Side-chain swaps in a minibinder against a DUF2507 domain-containing protein

A tyrosine on a helix, with largely nonpolar neighbours, marked the modelled binding site on the target, a DUF2507 domain-containing protein from Planococcaceae. All structures and outcomes here were computed, not measured experimentally.

Target sequence: MSQELTQNVSAFGYELIRDHILSSILGKNEEDILYWAGKELARKFPATTIEEVLQFFADASWGILTLDKQSKDEAFFTLSGAEDLLHITHRCFRLEAGFLAEQHQNMSGLLTECLDDKHERKNSVTFHVKWDLKDPIER

Starting binder sequence: QSEEFFLEFLQELKNADNPSEVVDEFIEKIKANSGDFDDSDRIVLDILLFLLEFLRKALKKFEQ

A model of the two together, with the target as the first chain:
């Protein structure tokens, strides 16, 4: 009972900030700012393997992230959640996209970007991570 | 107490002359109460604090 109420408060606070306050204040800049914020967040919580990235999504309560397909210069991930993805149509997932891009860039050393695509019929989001095999980012 | 904690923050934010200071104080309140969360909430809390810092910075620009 007490633990469930504590979890609900964290989710309420996160949702209030993420989906209402930030989106209202950031306005038209929300997508770009959240993409950069996701990259900064990845630097704060660096992962060394894809498995650690998947675990972070679960630990952060972002949902269940799965790797669908990977080739030499791109990867596709699907983010799904059980019933808690009711907000999927209204949430900006550029935060998660920036996080994924930066984590892959750090692991590979190659310039990496990520696009998100919402699939309302499946209640899911697809992330398309793309990197340039000939553009190392060493700085 | 829990939901009221966040709703009081929202009310203070609406009424403030310097909203970024309200966010700063809220960040400190969350940090002071962070020992009340178990390990499964720690990452969510850290992300929340991270997002609040971005909010603080955005509000600071508008206050000038």
């Amino acid at each position: 009972m007490s633990q469930e109420l504590t979890q609900n408060v964290s989710a309420f606070g996160y949702e209030l900030i993420r989906d209402h306050i930030l989106s209202s204040i950031l306005g038209k800049n929300e997508e770009d700012i959240l993409y950069w914020a996701g990259k900064e967040l990845a630097r704060k919580f660096p992962a060394t393997t894809i498995e650690e990235v998947l675990q972070f999504f679960a630990d952060a309560s972002w949902g269940i992230l799965t790797l669908d397909k990977q080739s030499k210069d791109e990867a596709f991930f699907t983010l799904s959640g059980a019933e808690d993805l009711l907000h999927i149509t209204h949430r900006c997932f550029r935060l998660e996209a920036g996080f994924l891009a930066e984590q892959h860039q750090n692991m590979s050393g190659l310039l990496t970007e990520c696009l998100d695509d919402k699939h309302e019929r499946k209640n899911s989001v697809t992330f398309h991570v793309k990197w340039d095999l000939k553009d190392p980012i060493e700085r | 107490q829990s939901e009221e904690f966040f709703l009081e923050f929202l009310q203070e934010l609406k009424n403030a002359d310097n909203p970024s200071e309200v966010v700063d104080e809220f960040i400190e309140k969350i940090k002071a109460n962070s020992g009340d969360f178990d390990d499964s909430d720690r990452i969510v809390l850290d992300i929340l604090l991270f997002l609040l810092e971005f909010l603080r910075k955005a509000l600071k620009k508008f206050e000038q």

The 64-residue binder met that tyrosine, Tyr14, with its third helix, while its first helix lay against target Val9, Phe12, Gly13 and Ile21. Each variant was made from the best design so far, called the current lead, and compared with it.

The first swap was Ile47Leu in binder helix 3, where isoleucine touched target Tyr14, Leu41, Phe56, Ala60 and Trp62. In the computational screen, it was predicted to weaken binding and was dropped. Leucine kept these contacts except Phe56, and binder Leu48 gained target Gly13. Moving the side chain's branch point probably left this hydrophobic pocket less fully occupied.

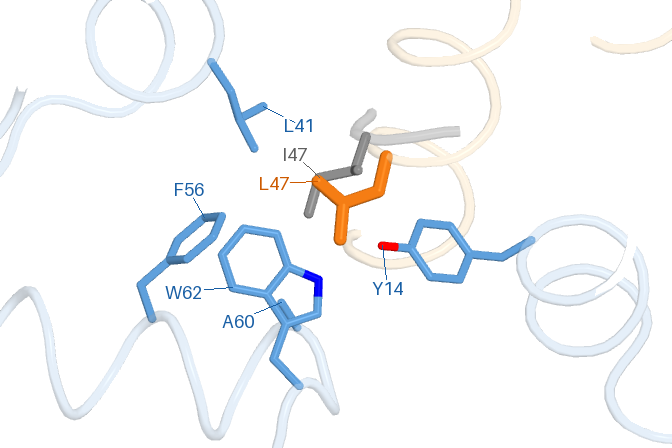
Ile47Leu among target Tyr14, Leu41, Phe56, Ala60 and Trp62, with the old side chain gray, the new one orange and target residues blue. Dashes in these pictures mark polar contacts in a single prediction; the text counts only contacts that most of the models share.

Glu3Arg in helix 1 was paired with Asp38Pro in a loop. Glu3 had rested on target Phe12, and Asp38 had hydrogen-bonded to target Gln3. The modelled interface bound far better, and this variant became the current lead. Arg3 stayed on Phe12, while Pro38 took over target Thr6 from binder Phe37. Binder Phe6 and Val44 gained target Ile17 and Tyr14, respectively, and binder Asp41 formed a hydrogen bond to target Ser10. Proline may have stiffened the loop and settled helix 3, but neither swap was tested alone.

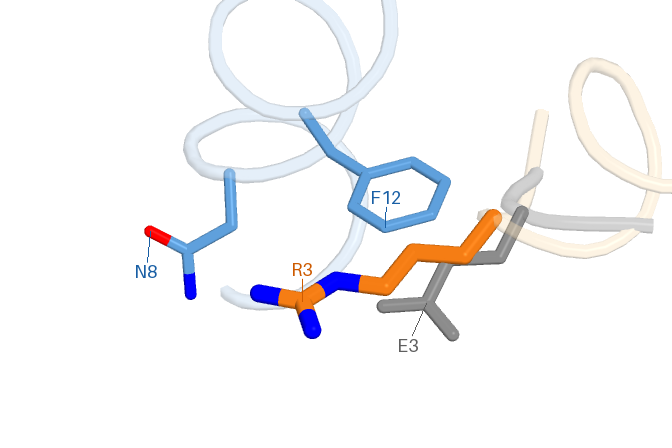
Glu3Arg beside target Asn8 and Phe12.

Phe6Leu and Val44Trp came together. Phe6, in helix 1, had covered target Val9, Phe12, Gly13 and Ile17, and Val44, in helix 3, had touched target Tyr14 and Ala60. Predicted affinity worsened sharply, and the pair was discarded. No reliable binding arrangement emerged, so contacts could not be compared. Losing the phenyl ring or crowding the interface with tryptophan could each have been responsible.

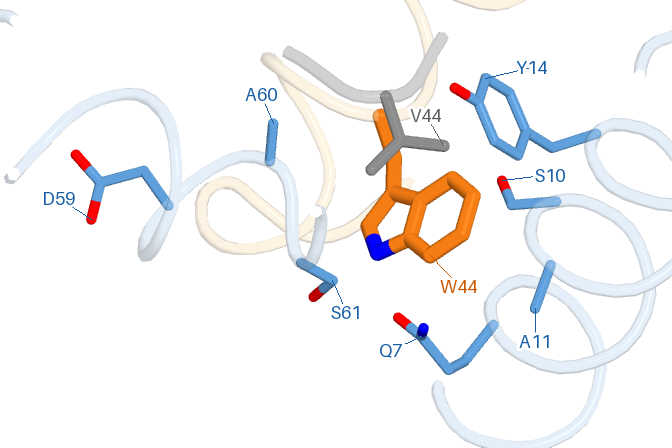
Val44Trp near target Ser10, Tyr14, Asp59 and Ala60.

Leu48Ile changed a helix 3 residue lying against target Tyr14 and Ile17. The variant was predicted to perform better than the current lead and replaced it. Ile48 kept only Tyr14, while binder Phe9 lost target Ile17 and binder Val44 lost target Tyr14. These losses did not explain the improvement.

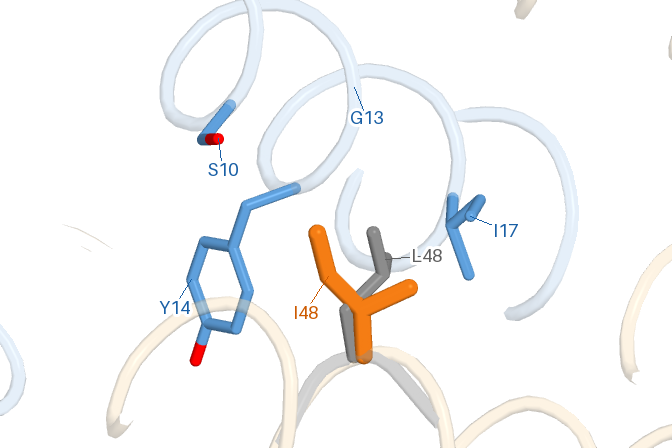
Leu48Ile beside target Ser10, Gly13, Tyr14 and Ile17.

Ser2Met was combined with Leu10Ala. Ser2, just before helix 1, had grazed target Val9, and Leu10, within that helix, had sat against target Leu16 and Ile21. Computed binding was impaired, and neither swap was kept. Met2 made fuller contact with Val9, but Ala10 hardly reached either of leucine's partners. The shorter side chain plausibly buried less nonpolar surface, although methionine may also have carried a cost.

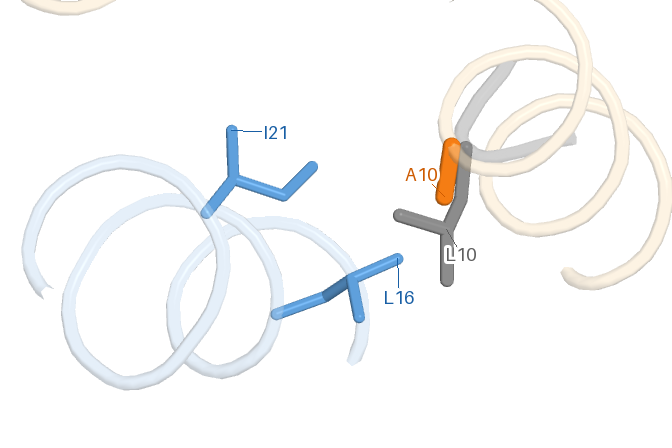
Leu10Ala facing target Leu16 and Ile21.

Leu7Ile, at a helix 1 position touching target Phe12, was tried with Ile47Leu in the pocket between target Tyr14 and Phe56. Versus the current lead, the variant was expected to be about an equally good binder, and the lead stayed. Ile7 retained Phe12, and Leu47 again missed Phe56. Either that loss mattered little in this background or Ile7 offset it.

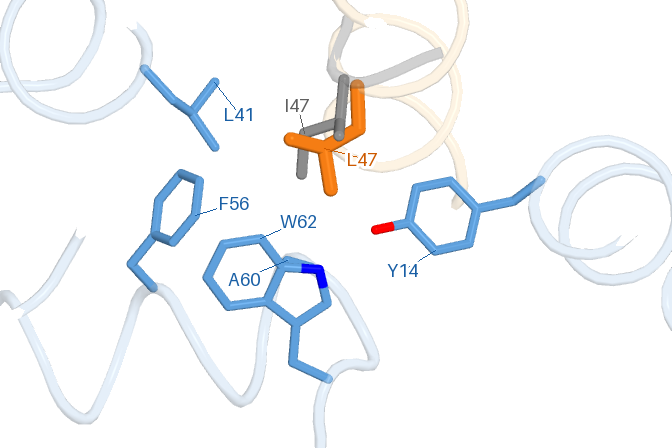
Ile47Leu surrounded by target Tyr14, Leu41, Phe56, Ala60 and Trp62.

Asp46Ile and Leu59Asp altered helix 3 residues that had contacted target Phe45 and Ile25, respectively. The screen predicted much weaker binding, and both were set aside. Ile46 remained on Phe45, whereas Asp59 had no lasting partner. Binder Ile48, Leu51 and Phe62 gained target Ser10, Ile17 and Ile33, respectively, and binder Phe6 lost Ile17. A carboxylate is costly to bury against a hydrocarbon side chain, which made Asp59 a plausible cause, though it was not isolated.

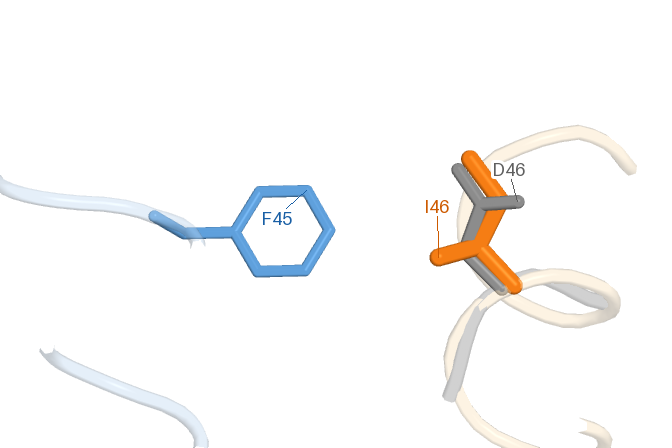
Asp46Ile next to target Phe45.

Arg3Gln accompanied Ile47Tyr. Arg3 had leaned on target Phe12, and Ile47 had occupied the pocket lined by target Tyr14, Leu41, Phe56, Ala60 and Trp62. The interface was computed to bind far worse, leaving the current lead in place. The binder could not be positioned with confidence. Tyrosine may have been too bulky and polar for the pocket, but removing the arginine could also have contributed.

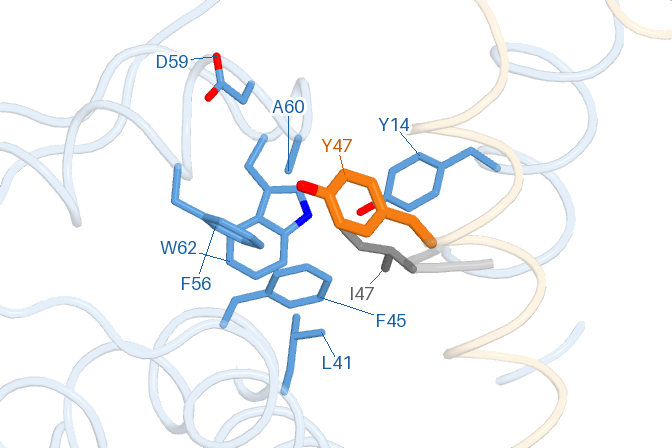
Ile47Tyr among target Tyr14, Leu41, Phe45, Phe56 and Trp62.

Ile43Val shortened a helix 3 side chain touching target Phe56, Asp59 and Ala60. Predicted affinity was roughly maintained, and the swap was not adopted. Valine reached the same partners, suggesting that isoleucine's extra carbon added little.

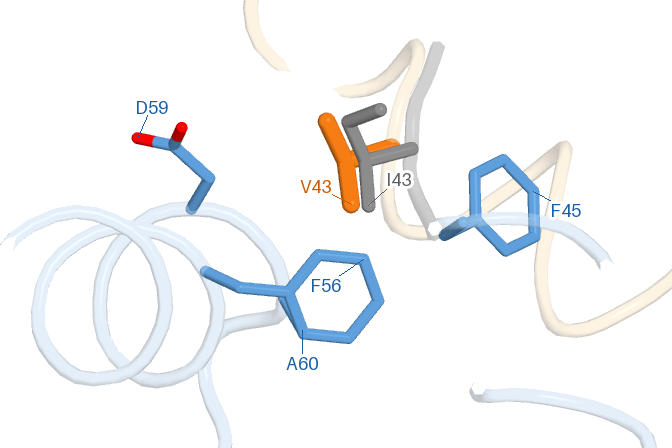
Ile43Val beside target Phe45, Phe56, Asp59 and Ala60.

Phe6Met was joined with Leu51Pro. Phe6 had spanned target Val9, Phe12, Gly13 and Ile17, and Leu51, midway along helix 3, had met target Tyr14 and Leu22. In the model, the variant performed far worse than the current lead and was rejected. It gave no dependable structure of the complex. Proline lacks the backbone amide hydrogen that a helix uses for hydrogen bonding and may have distorted helix 3, although its effect could not be separated from the loss of the ring at position 6.

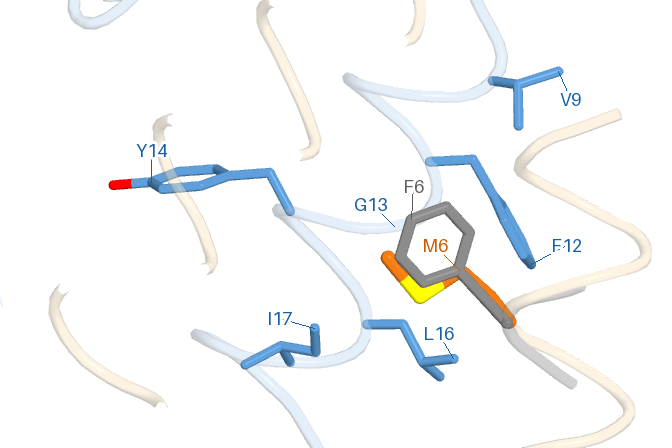
Phe6Met near target Val9, Phe12, Gly13 and Ile17, with the variant superimposed on the earlier design's pose.

Ile43Leu reshaped the side chain lying on target Phe56, Asp59 and Ala60. Modelled binding was essentially unchanged, and isoleucine was retained. Leucine kept those partners and added target Phe45, which binder Asp46 lost. Together with the valine result, this suggested that position 43 accepted several aliphatic shapes.

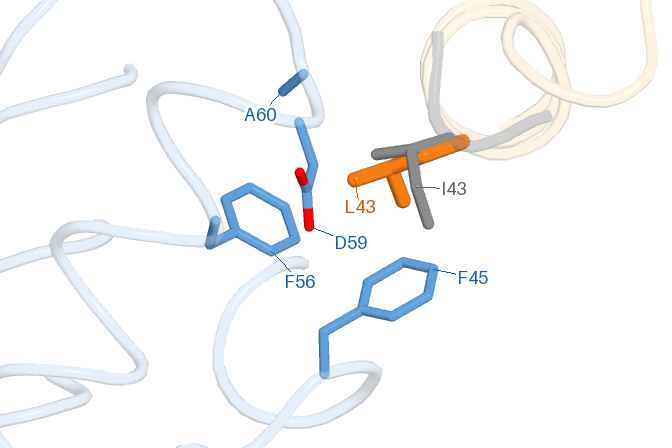
Ile43Leu beside target Phe45, Phe56, Asp59 and Ala60.

Ser2Met and Ile47Leu were then combined, replacing the serine that skimmed target Val9 and the isoleucine between target Tyr14 and Phe56. Versus the current lead, this was predicted to be much the weaker binder, and it was dropped. Met2 again settled on Val9, and Leu47 again lost Phe56. Those modest changes did not explain the size of the decline. Both Met2 variants had fared poorly, but each carried another swap.

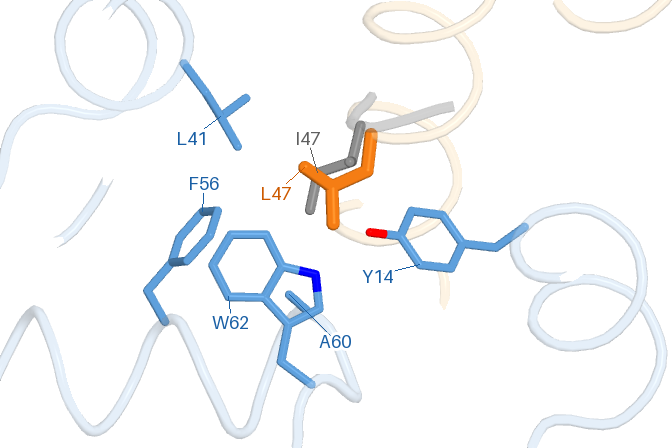
Ile47Leu within reach of target Tyr14, Leu41, Ala60 and Trp62, with target Phe56 also drawn.

Phe6Ile, made alone, replaced the ring covering target Val9, Phe12, Gly13 and Ile17. In the screen, it was predicted to weaken binding greatly and was not kept. Ile6 held only Phe12. Binder Leu7 lost target Phe12, and binder Asp41 and Val44 lost their packing against target Ser10, while binder Phe37 and Leu51 gained target Thr6 and Ile17, respectively. A flat ring probably filled the space over Gly13, which has no side chain, and without it the binder appeared to shift.

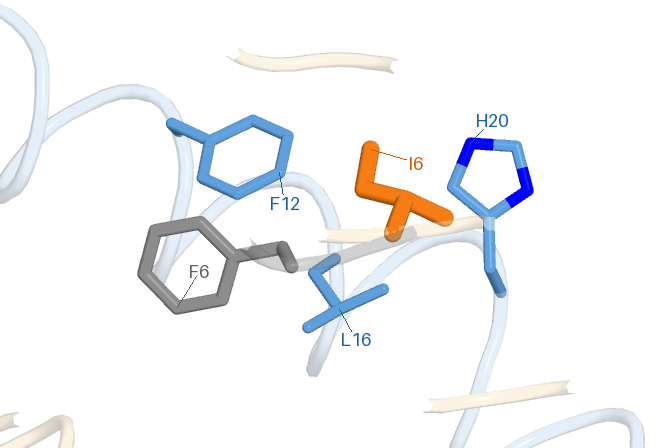
Phe6Ile near target Phe12, Leu16 and His20, with the old binder superimposed on the new pose.

Phe6Arg, at the same patch around target Gly13, was paired with Ile48Val, where isoleucine had touched target Tyr14. The modelled interface bound far worse, and the current lead stood. Arg6 lay against target Phe12 and Leu16, and Val48 against target Tyr14 and Ile17. Binder Arg3 and Leu7 both left Phe12, binder Leu51 traded target Leu22 for Ile17, and binder Phe37 gained target Thr6. The resemblance to Phe6Ile pointed to the missing ring, without excluding an effect of Val48.

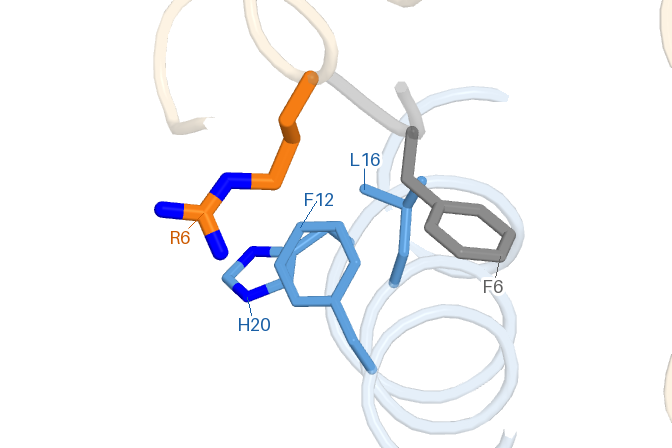
Phe6Arg near target Phe12, Leu16 and His20, with the old binder overlaid on the new pose.

Leu59Met changed the residue late in helix 3 that rested on target Ile25. Computed affinity worsened, so leucine stayed. Methionine still touched Ile25, while target Ile17 gained binder Ile48 and lost binder Phe6. The contacts gave no clear cause, though a compact, branched hydrocarbon may have suited Ile25 better than either a flexible or a charged side chain.

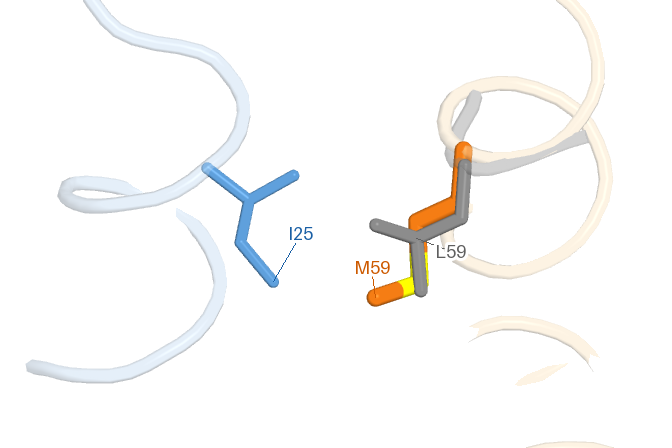
Leu59Met next to target Ile25.

Phe54Val and Ala58Tyr lay one turn apart on helix 3. Phe54 had touched target Ala37, while Ala58 had made no consistent contact. The variant was predicted to outperform the current lead, and both swaps were carried forward. Val54 only brushed target Ile33, Trp36 and Ala37, but Tyr58 nestled against target Ile25, Leu26 and Ile33 and hydrogen-bonded to target Asn29. Tyrosine's ring and hydroxyl seemed well matched to this nonpolar patch with a polar edge. Valine may have made room for it, so neither swap could be credited alone.

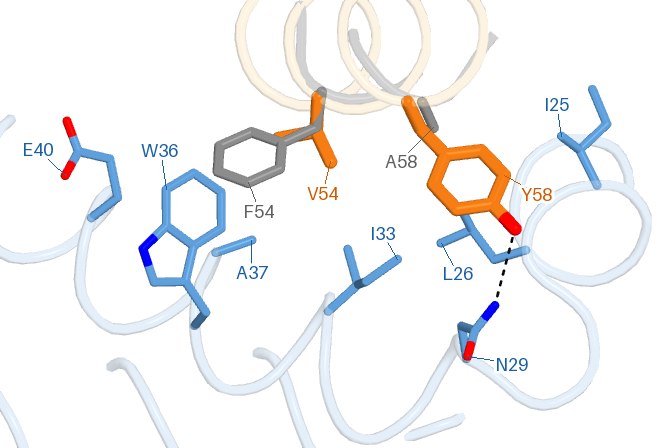
Ala58Tyr and Phe54Val along target Ile25, Leu26, Asn29, Ile33, Trp36 and Ala37.

Asp41Ser replaced a residue early in helix 3 that both lay against and hydrogen-bonded to target Ser10. Predicted binding was impaired, and aspartate was kept. Ser41 made only glancing contact with target Asn8 and Ser10. Binder Ile48 gained Ser10, and binder Leu51 lost target Arg18. Serine was probably too short to preserve the hydrogen bond.

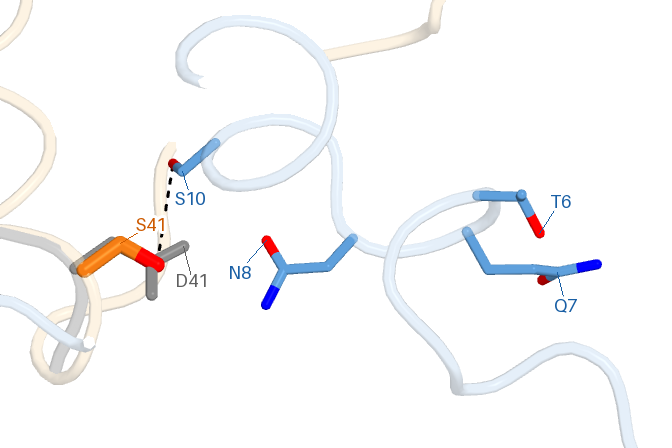
Asp41Ser beside target Thr6, Gln7, Asn8 and Ser10.

Phe37Ser removed a ring in the binder loop that only lightly touched target Val9 and Ser10. Versus the current lead, the variant was expected to be the weaker binder and was set aside. Ser37 had no persistent target contact. So small a loss hardly explained the outcome, and the ring may instead have supported the loop's shape.

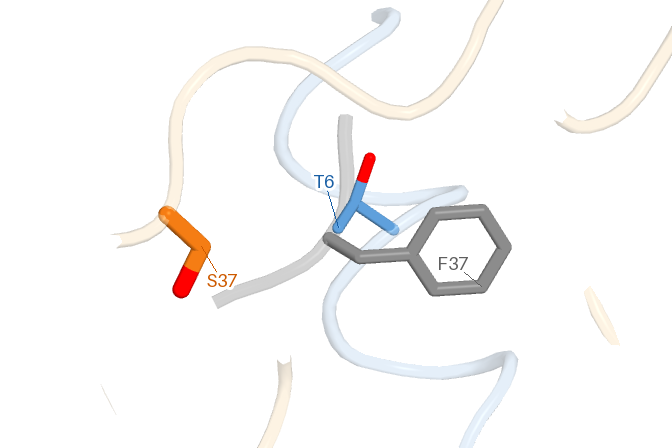
Phe37Ser near target Thr6, with the old binder superimposed on the new pose.

Ile47Leu, in the pocket between target Tyr14 and Phe56, was combined with Lys60Glu, at a helix 3 position with no stable target partner. The screen predicted about the same binding, and neither swap was adopted. Leu47 once more missed Phe56, Glu60 found no steady partner, and binder Val44 lost target Ala60. Leucine's own contacts were thus alike in every background and could not explain why outcomes ranged from neutral to far worse.

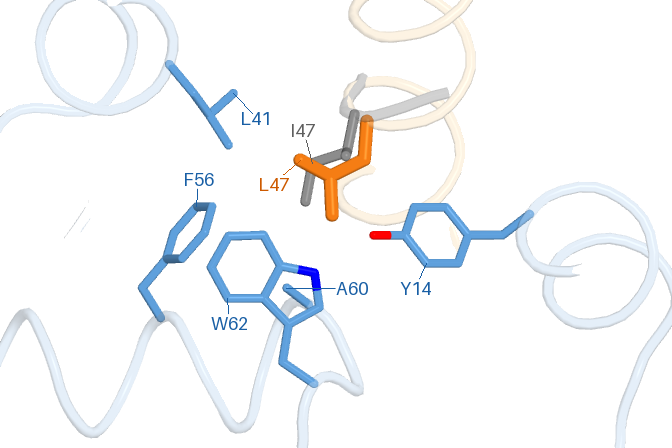
Ile47Leu amid target Tyr14, Leu41, Phe56, Ala60 and Trp62.

The best design overall carried Glu3Arg, Asp38Pro, Leu48Ile, Phe54Val and Ala58Tyr. It was predicted to bind far better than the starting design, with a confidently modelled interface.

Final binder sequence: QSREFFLEFLQELKNADNPSEVVDEFIEKIKANSGDFPDSDRIVLDIILFLLEVLRKYLKKFEQ

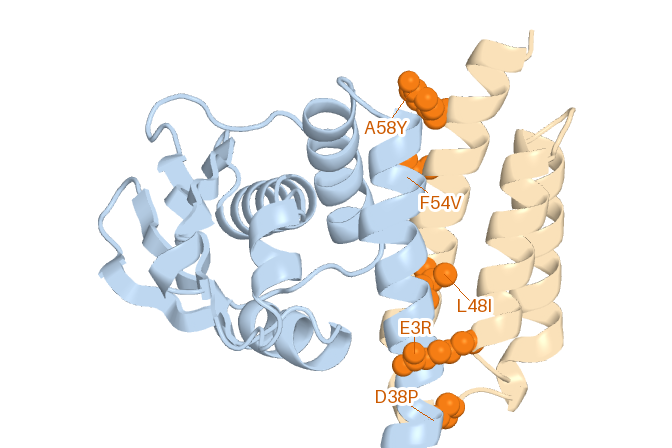
The whole final complex, with the target pale blue, the binder pale orange and side chains that differ from the start as orange spheres.

The predictions favored a broad hydrophobic face on two binder helices. On helix 1, they favored phenylalanine at position 6 over target Gly13, flanked by Arg3 and Leu7 on target Phe12 and Leu10 on target Leu16 and Ile21. On helix 3, isoleucine was the safest choice at position 47, between target Tyr14 and Phe56, and was preferred to leucine at 48. Leucine was preferred at 59, whereas 43 accepted isoleucine, valine or leucine. Binder Phe50, Leu51, Leu52 and Leu55 continued the nonpolar face but were never varied alone.

Around this face, the predictions favored binder Asp41 hydrogen-bonding to target Ser10, Phe37 in the binder loop, Pro38 together with Arg3, and Val54 together with Tyr58, which reached target Asn29. They argued against removing the ring at binder position 6, placing serine at 37 or 41, or using methionine at 59. With less certainty, because these came in paired swaps, they also disfavored bulky aromatics at 44 or 47, methionine at 2, alanine at 10, proline at 51 and aspartate at 59.